# Tuning a nanobody against alanine–tRNA ligase

The target sequence, from the alanine–tRNA ligase of Acinetobacter baumannii: MIVLAGVEGDKVSLLASVASQYTANLKAGDIIKHLATELGGKGGGKPDLAQGGAPLNEKFGQVMAALPAWLEQK

The starting binder, a nanobody (VHH) of 126 residues: QVQLVESGGGLVQAGGSLRLSCAASGNIANLNTMGWYRQTPGSQRELVATIDYRGGKFAGNTNYVDSVKGRFTISGDNAKNTVYLQMSSLKPEDTAVYYCNLGWFYPGVRLEVNYWGQGTQVTVSS

The predicted pose of the binder on its target:
């Protein structure tokens, strides 16, 4: 499982990839939906590959720092 | 919140020098890496140089793409949280937009977070 977040200007780009043998437990689309919802953006995709975007806001650092813990609860 | 300010690009004749600067501020305590990438139209951004950053200090470990070794030097100023790229012996093929990159990596969950600058144009004329 890989999660990439890129910040350029006032925009956030999001990408998640989950190996297909693990998608029953954790879908890439669910990761992107979670991040996009927290950041006020949009995104989605397949269980093994998803992408999204959001505006950059002051919660970005906090949302990304909390992602490892959120993933462990899944 | 992370902020970055980059500067130093421009037009220079072959054989000349430029120094790029990138200052990082805000919530940077967990920053792992700072560096420079470059991009020409129609191509992907490519690594130029990186320097490790840990605990609010530059660690001194550096990495360069082979094409710039011996000509470019990456360094940092801990007091200003600023990374520099000193470019010497510039060639026309060094012409590109140069982007500052700040990186966080969380290996346990394979999370990478990157902040990119707006880019600064470097043009090397023959």

The site combines a target strand running from Ile2 to Glu8 with a hydrophobic helical surface formed by Phe60, Met64, Leu67, Pro68 and Leu71. Binder residues Arg110 to Trp116, mostly in CDR3, lie alongside the strand and hydrogen-bond to it backbone to backbone, as neighbors do in a β-sheet. From the binder's framework, Arg45 forms a salt bridge with target Glu8, and Gln1 rests against target Glu58.

All structures and binding effects here come from computation rather than experiment. Numbering is sequential along each chain and follows no antibody scheme. Each candidate is built on, and compared with, the best design so far, which we call the template.

## Val109→Phe

With Val109→Phe, predicted binding deteriorates relative to the template. In the starting design, this CDR3 valine sits against Pro68 and Leu71 on the target helix. Phenylalanine is also hydrophobic, but its ring is much larger, and the candidate has no reliably modelled pose. The ring may be too bulky for this spot, though we have no contacts to check that against. Valine stays.

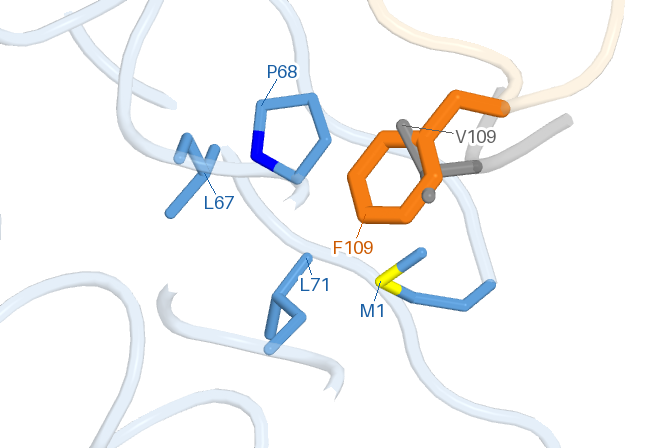
Val109→Phe near target Met1, Leu67, Pro68 and Leu71, with the old side chain in gray, the new one in orange and target residues in blue. The close-ups each come from a single predicted structure, whose polar contacts are dashed; the description keeps to bonds found in a majority of the models.

## Arg110→Met

The prediction classes Arg110→Met as affinity-reducing. The binder's Arg110 lies against target Ile2 and shares a backbone hydrogen bond with Val3. Methionine would seem a reasonable neighbor for an isoleucine, yet this candidate cannot be placed on the target with confidence. The cause is unclear, and the template keeps its arginine.

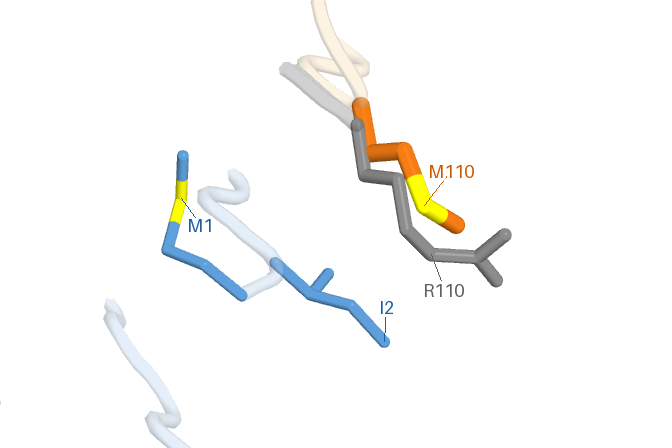
Arg110→Met beside target Met1 and Ile2.

## Tyr106→His/Leu111→Ile

Incorporating Tyr106→His/Leu111→Ile is expected to boost affinity. Tyr106 has no persistent contact with the target, whereas the smaller histidine ring settles against target Pro68. At binder position 111, leucine touches target Val3 and Leu67, while isoleucine, which branches closer to the backbone, touches Leu67 and Pro68. Meanwhile the binder's Val109 gives up its contacts with Pro68 and Leu71.

The packing around the target proline has thus been reorganized, and aromatic rings often sit well against proline. This candidate alone cannot tell us how much each change contributes. Both go into the new template.

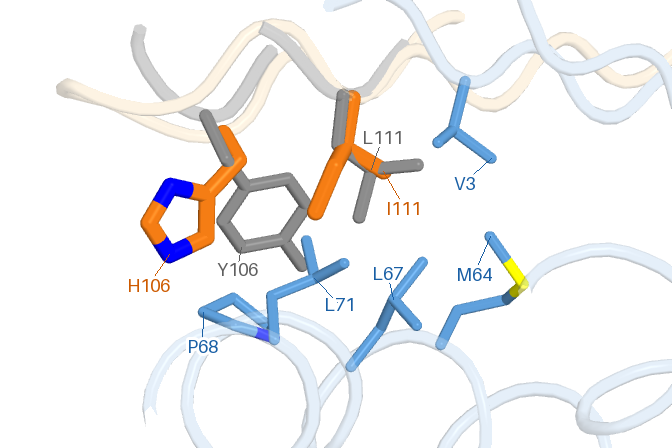
Tyr106→His/Leu111→Ile with target Val3, Met64, Leu67, Pro68 and Leu71.

## Arg110→Pro

Carrying Arg110→Pro, the binder is predicted to interact far more weakly than the template does. Arginine touches target Ile2 and bonds through its backbone to Val3, while the proline candidate yields no trustworthy pose. Proline restricts the backbone and lacks an amide hydrogen, which can be awkward in a paired strand, but nothing here establishes that as the cause. The change is dropped.

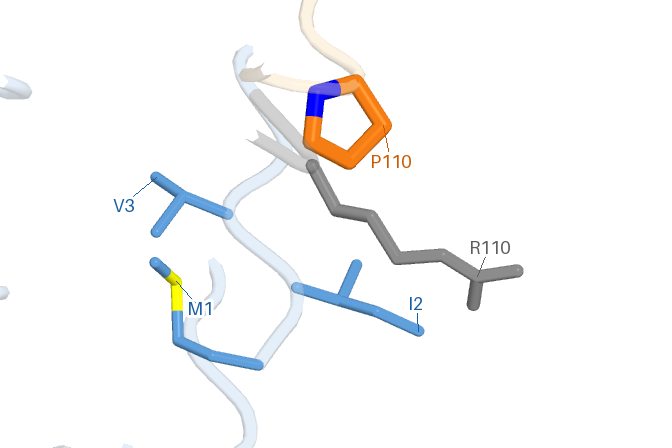
Arg110→Pro alongside target Met1, Ile2 and Val3.

## Ala29→Tyr

Introduced into the binder, Ala29→Tyr lowers the computed affinity. This position is in CDR1, and neither the alanine nor the much larger tyrosine keeps up any contact with the target. The interface therefore offers no explanation, and the template retains alanine.

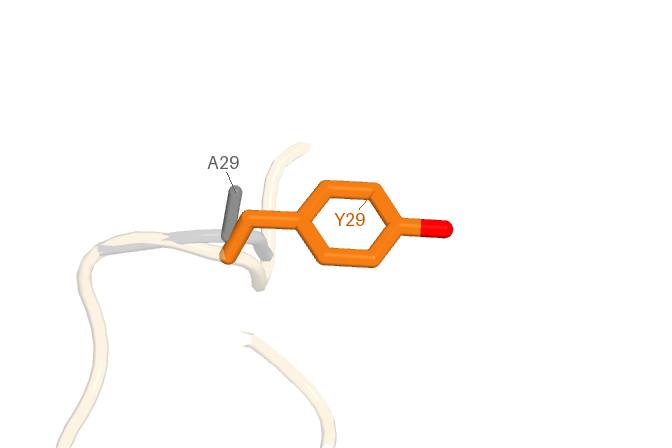
Ala29→Tyr, with no target residue near enough to be drawn.

## Glu112→Asp

Glu112→Asp appears, in the prediction, to impair binding severely. Like glutamate, aspartate hydrogen-bonds through its backbone to target Val3 and Ala5 and lies against Leu4. Elsewhere, the binder's Val109 even regains Pro68, and Ile111 picks up Val3.

These contacts do not account for the loss. One possibility is that aspartate, being a methylene shorter, brings its charge closer to the hydrophobic Leu4. It is also generally less comfortable in a β-strand. Glutamate is kept.

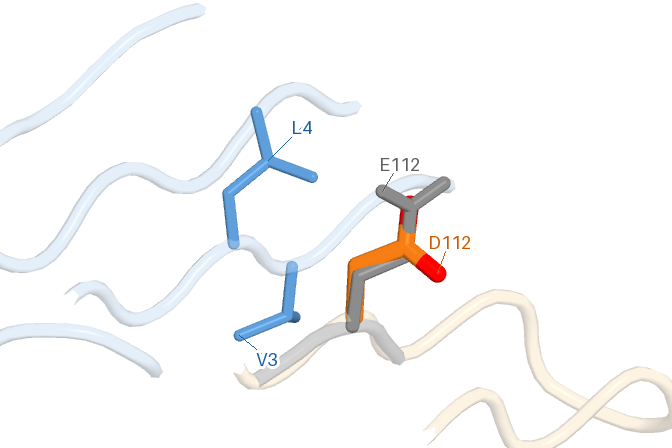
Glu112→Asp next to target Val3 and Leu4.

## Asn114→Ser

With Asn114→Ser, modelled binding falls far below that of the template. The binder's Asn114 pairs with the backbone of target Ala5 and Val7, and serine preserves those hydrogen bonds. Since the contacts are the same, we can only infer that the asparagine side chain contributes something subtler, perhaps to the local shape of the binder. Asparagine stays.

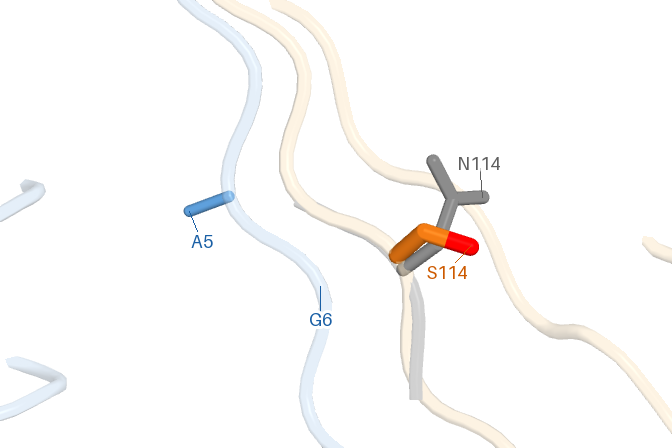
Asn114→Ser opposite target Ala5 and Gly6.

## Tyr115→Glu

Tyr115→Glu comes out of the calculation as strongly affinity-reducing. The tyrosine ring, at the end of CDR3, nestles against target Val7 and Phe60, where strand and helix meet. With glutamate there is no dependable pose. Replacing a broad aromatic surface with a carboxylate probably leaves this hydrophobic patch without a suitable partner, and the change is discarded.

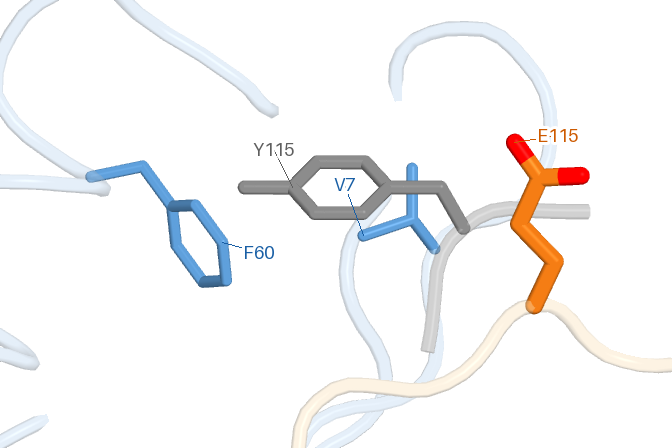
Tyr115→Glu facing target Val7 and Phe60.

## Gly103→Arg

Incorporating Gly103→Arg should, by the prediction, raise affinity. Neither residue at this CDR3 position makes lasting contact with the target, so the gain has no direct explanation at the interface. Replacing glycine may reduce the loop's flexibility, or the added positive charge may help at a distance, but both ideas are conjecture. Arg103 joins His106 and Ile111 in the template.

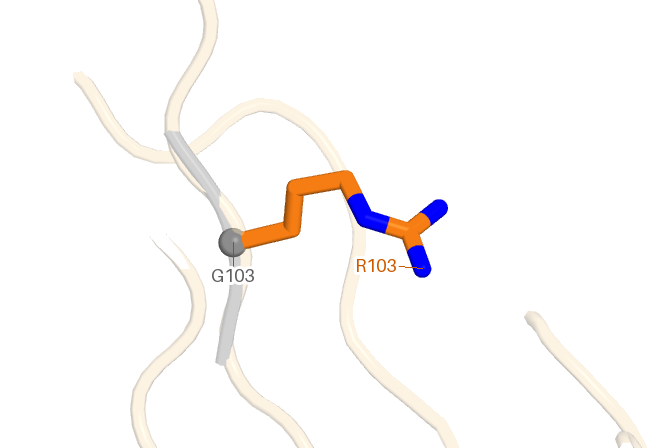
Gly103→Arg, with no target residue within drawing range.

## Arg110→Pro on the Arg103 template

Carrying Arg110→Pro, the binder now forms a predicted interaction that roughly matches the template's. Proline keeps the contact with target Ile2 and adds one with Met1. The backbone hydrogen bond to Val3 also survives, which for proline must involve its carbonyl oxygen.

So proline can fit at this end of the strand, and its earlier failure cannot reflect an absolute incompatibility. The two proline candidates differ only at binder position 103, which may mean that the rest of the loop matters, or that the prediction here is unsteady. With no clear gain, Arg110 remains.

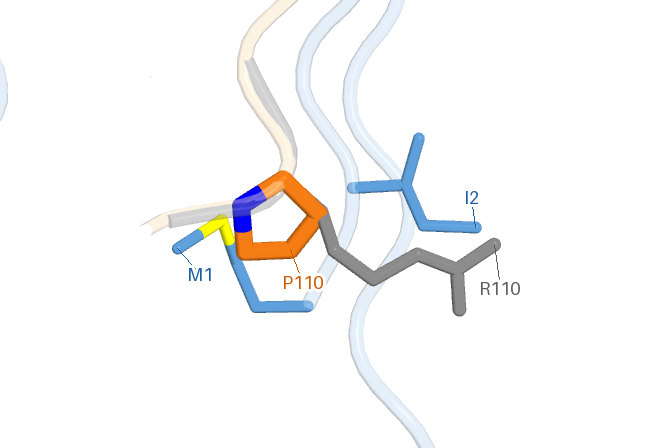
Arg110→Pro beside target Met1 and Ile2.

## Trp104→Gln

Once Trp104→Gln is introduced, the predicted affinity is compromised. The CDR3 tryptophan only grazes target Met64, and glutamine makes no sustained contact at all. The binder's His106 also comes away from target Pro68, while Val109 moves onto it. This suggests that the large indole does more than its light touch implies, possibly by holding the loop so that His106 meets the helix. Tryptophan is retained.

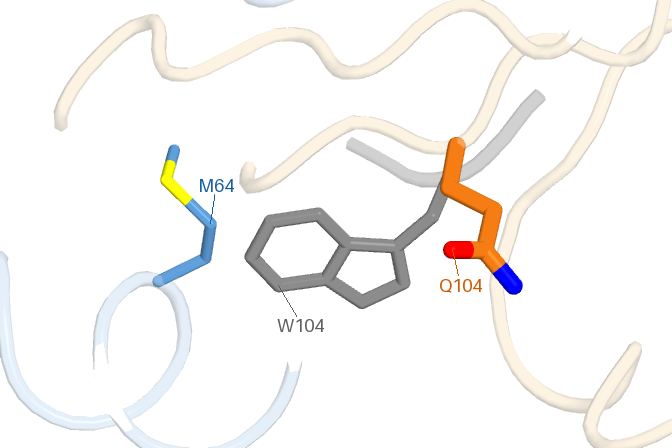
Trp104→Gln near target Met64.

## His106→Tyr

In the model, His106→Tyr appears to weaken binding. Histidine rests on target Pro68, and the restored tyrosine has no stable contact with the target. Because Ile111 stays in place, this reversal isolates position 106 and shows that histidine is favored in its own right. Its compact ring presumably fits where the longer phenol does not. The template keeps His106.

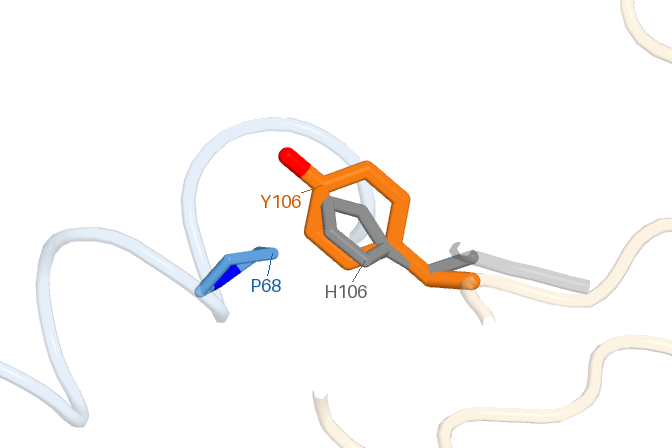
His106→Tyr beside target Pro68.

## Pro107→Arg

With Pro107→Arg, computed binding improves on the template. The position directly follows His106 in CDR3, but neither proline nor arginine engages the target consistently, so contacts do not explain the result. Removing the proline's backbone constraint might let the loop settle better, and the change again adds positive charge. Arg107 is carried forward.

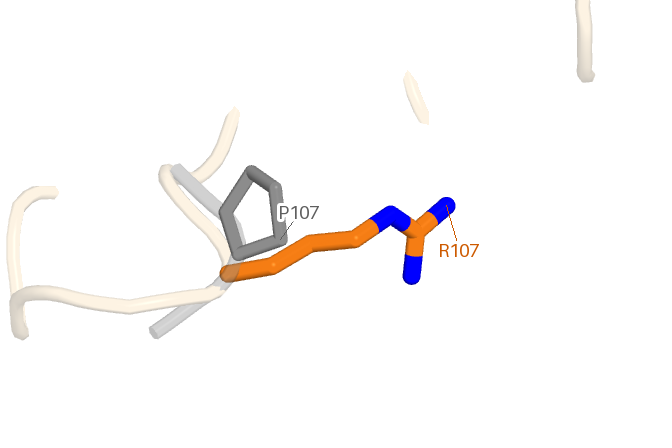
Pro107→Arg, with no target residue close enough to appear.

## Asn114→Arg

Asn114→Arg is predicted to be a strongly affinity-reducing change. The backbone hydrogen bonds to target Ala5 and Val7 persist, and the binder's Ile111 gains a contact with target Leu71, so once again the contacts do not reveal the problem. Both the smaller serine and the longer, charged arginine fare badly, which points to a specific preference for asparagine. Extra positive charge is evidently not helpful everywhere, and the change is left out.

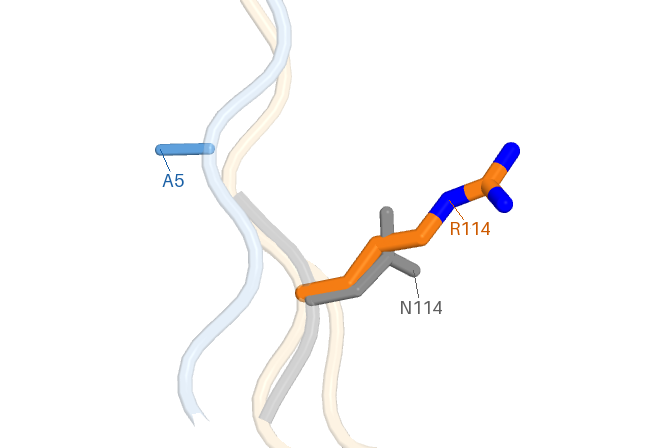
Asn114→Arg opposite target Ala5.

## His106→Tyr on the Arg107 template

Incorporating His106→Tyr into this template is expected to reduce affinity sharply. The histidine's contact with target Pro68 disappears, and tyrosine merely brushes Ala65. At the other end of the interface, the binder's Gln1 loses a hydrogen bond to the backbone of target Asn57, hinting that the whole nanobody sits a little differently. Histidine is now preferred in two backgrounds, and it stays.

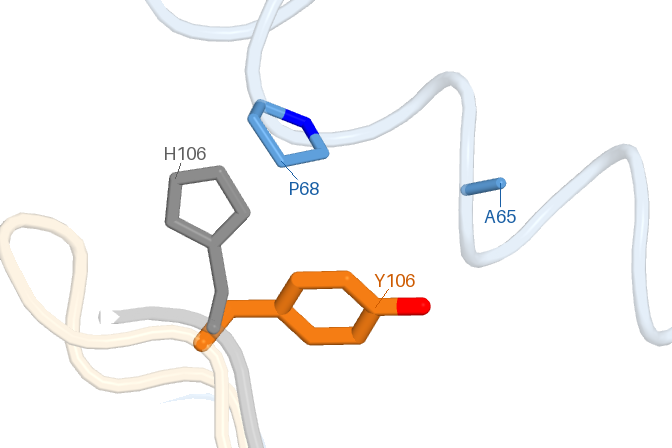
His106→Tyr near target Ala65 and Pro68.

## Glu112→Ser/Tyr115→Asp

Carrying Glu112→Ser/Tyr115→Asp, the binder has a far weaker predicted interaction than the template. Glu112 normally pairs with target Val3 and Ala5 and leans on Leu4, while Tyr115 covers Val7 and Phe60. With both replaced, no convincing pose emerges. Serine offers less surface to Leu4, and aspartate brings charge to a hydrophobic patch, but we cannot divide the blame between them. Neither is adopted.

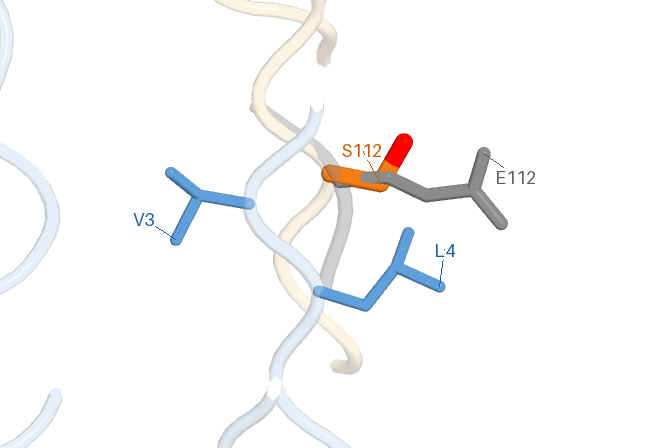
The Glu112→Ser change of this candidate, with target Val3 and Leu4.

## Tyr115→Gly

Introduced into the binder, Tyr115→Gly leaves the predicted affinity badly compromised. The side chain that covers target Val7 and Phe60 is gone, and the binder's placement becomes uncertain. Glycine adds no charge, so the loss of the ring is the simplest explanation common to all the changes at this position, although glycine may also loosen the strand. Tyrosine stays.

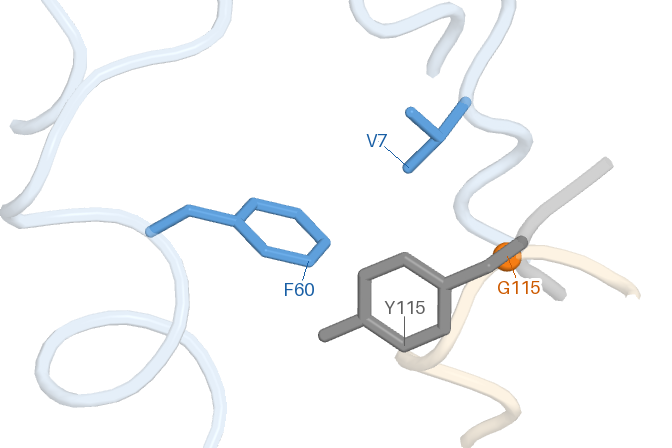
Tyr115→Gly facing target Val7 and Phe60.

## The final design and what the target favors

The best design carries Gly103→Arg/Tyr106→His/Pro107→Arg/Leu111→Ile. It is predicted to bind far better than the starting nanobody, with a confidently modelled interface.

Its sequence: QVQLVESGGGLVQAGGSLRLSCAASGNIANLNTMGWYRQTPGSQRELVATIDYRGGKFAGNTNYVDSVKGRFTISGDNAKNTVYLQMSSLKPEDTAVYYCNLRWFHRGVRIEVNYWGQGTQVTVSS

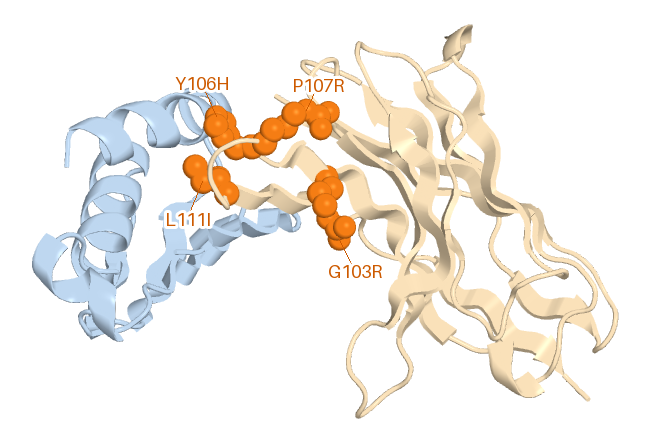
The final complex, with the target in pale blue, the binder in pale orange and the side chains that differ from the start as orange spheres.

The predictions favor a binder that pairs with the target strand at Val3, Ala5 and Val7, using the backbone of residues 110, 112, 114 and 116. Side chains matter even within that pairing: glutamate is preferred at 112 and asparagine at 114, although the single replacements keep the same hydrogen bonds. Arginine is the safer choice at 110, where methionine scores worse and proline is at best neutral.

The target's hydrophobic face is covered by the binder's Ile111 on Leu67 and Pro68, Val113 on Ala5, Phe60 and Met64, and Tyr115 on Val7 and Phe60. The models also favor a large ring at binder position 104, against Met64, and the compact histidine at 106, against Pro68. At the margins, binder Arg45 and Trp116 meet target Glu8, and Gln1 meets Leu56 and Asn57. Those three residues and Val113 are never varied, and Ile111 is never tested alone, so their best side chains remain open.

Arginines at binder positions 103 and 107 improve predicted binding without steady contact with the target. The predictions argue against an acid or glycine at 115, aspartate at 112, serine or arginine at 114, glutamine at 104, and added aromatic bulk at 29, 106 or 109.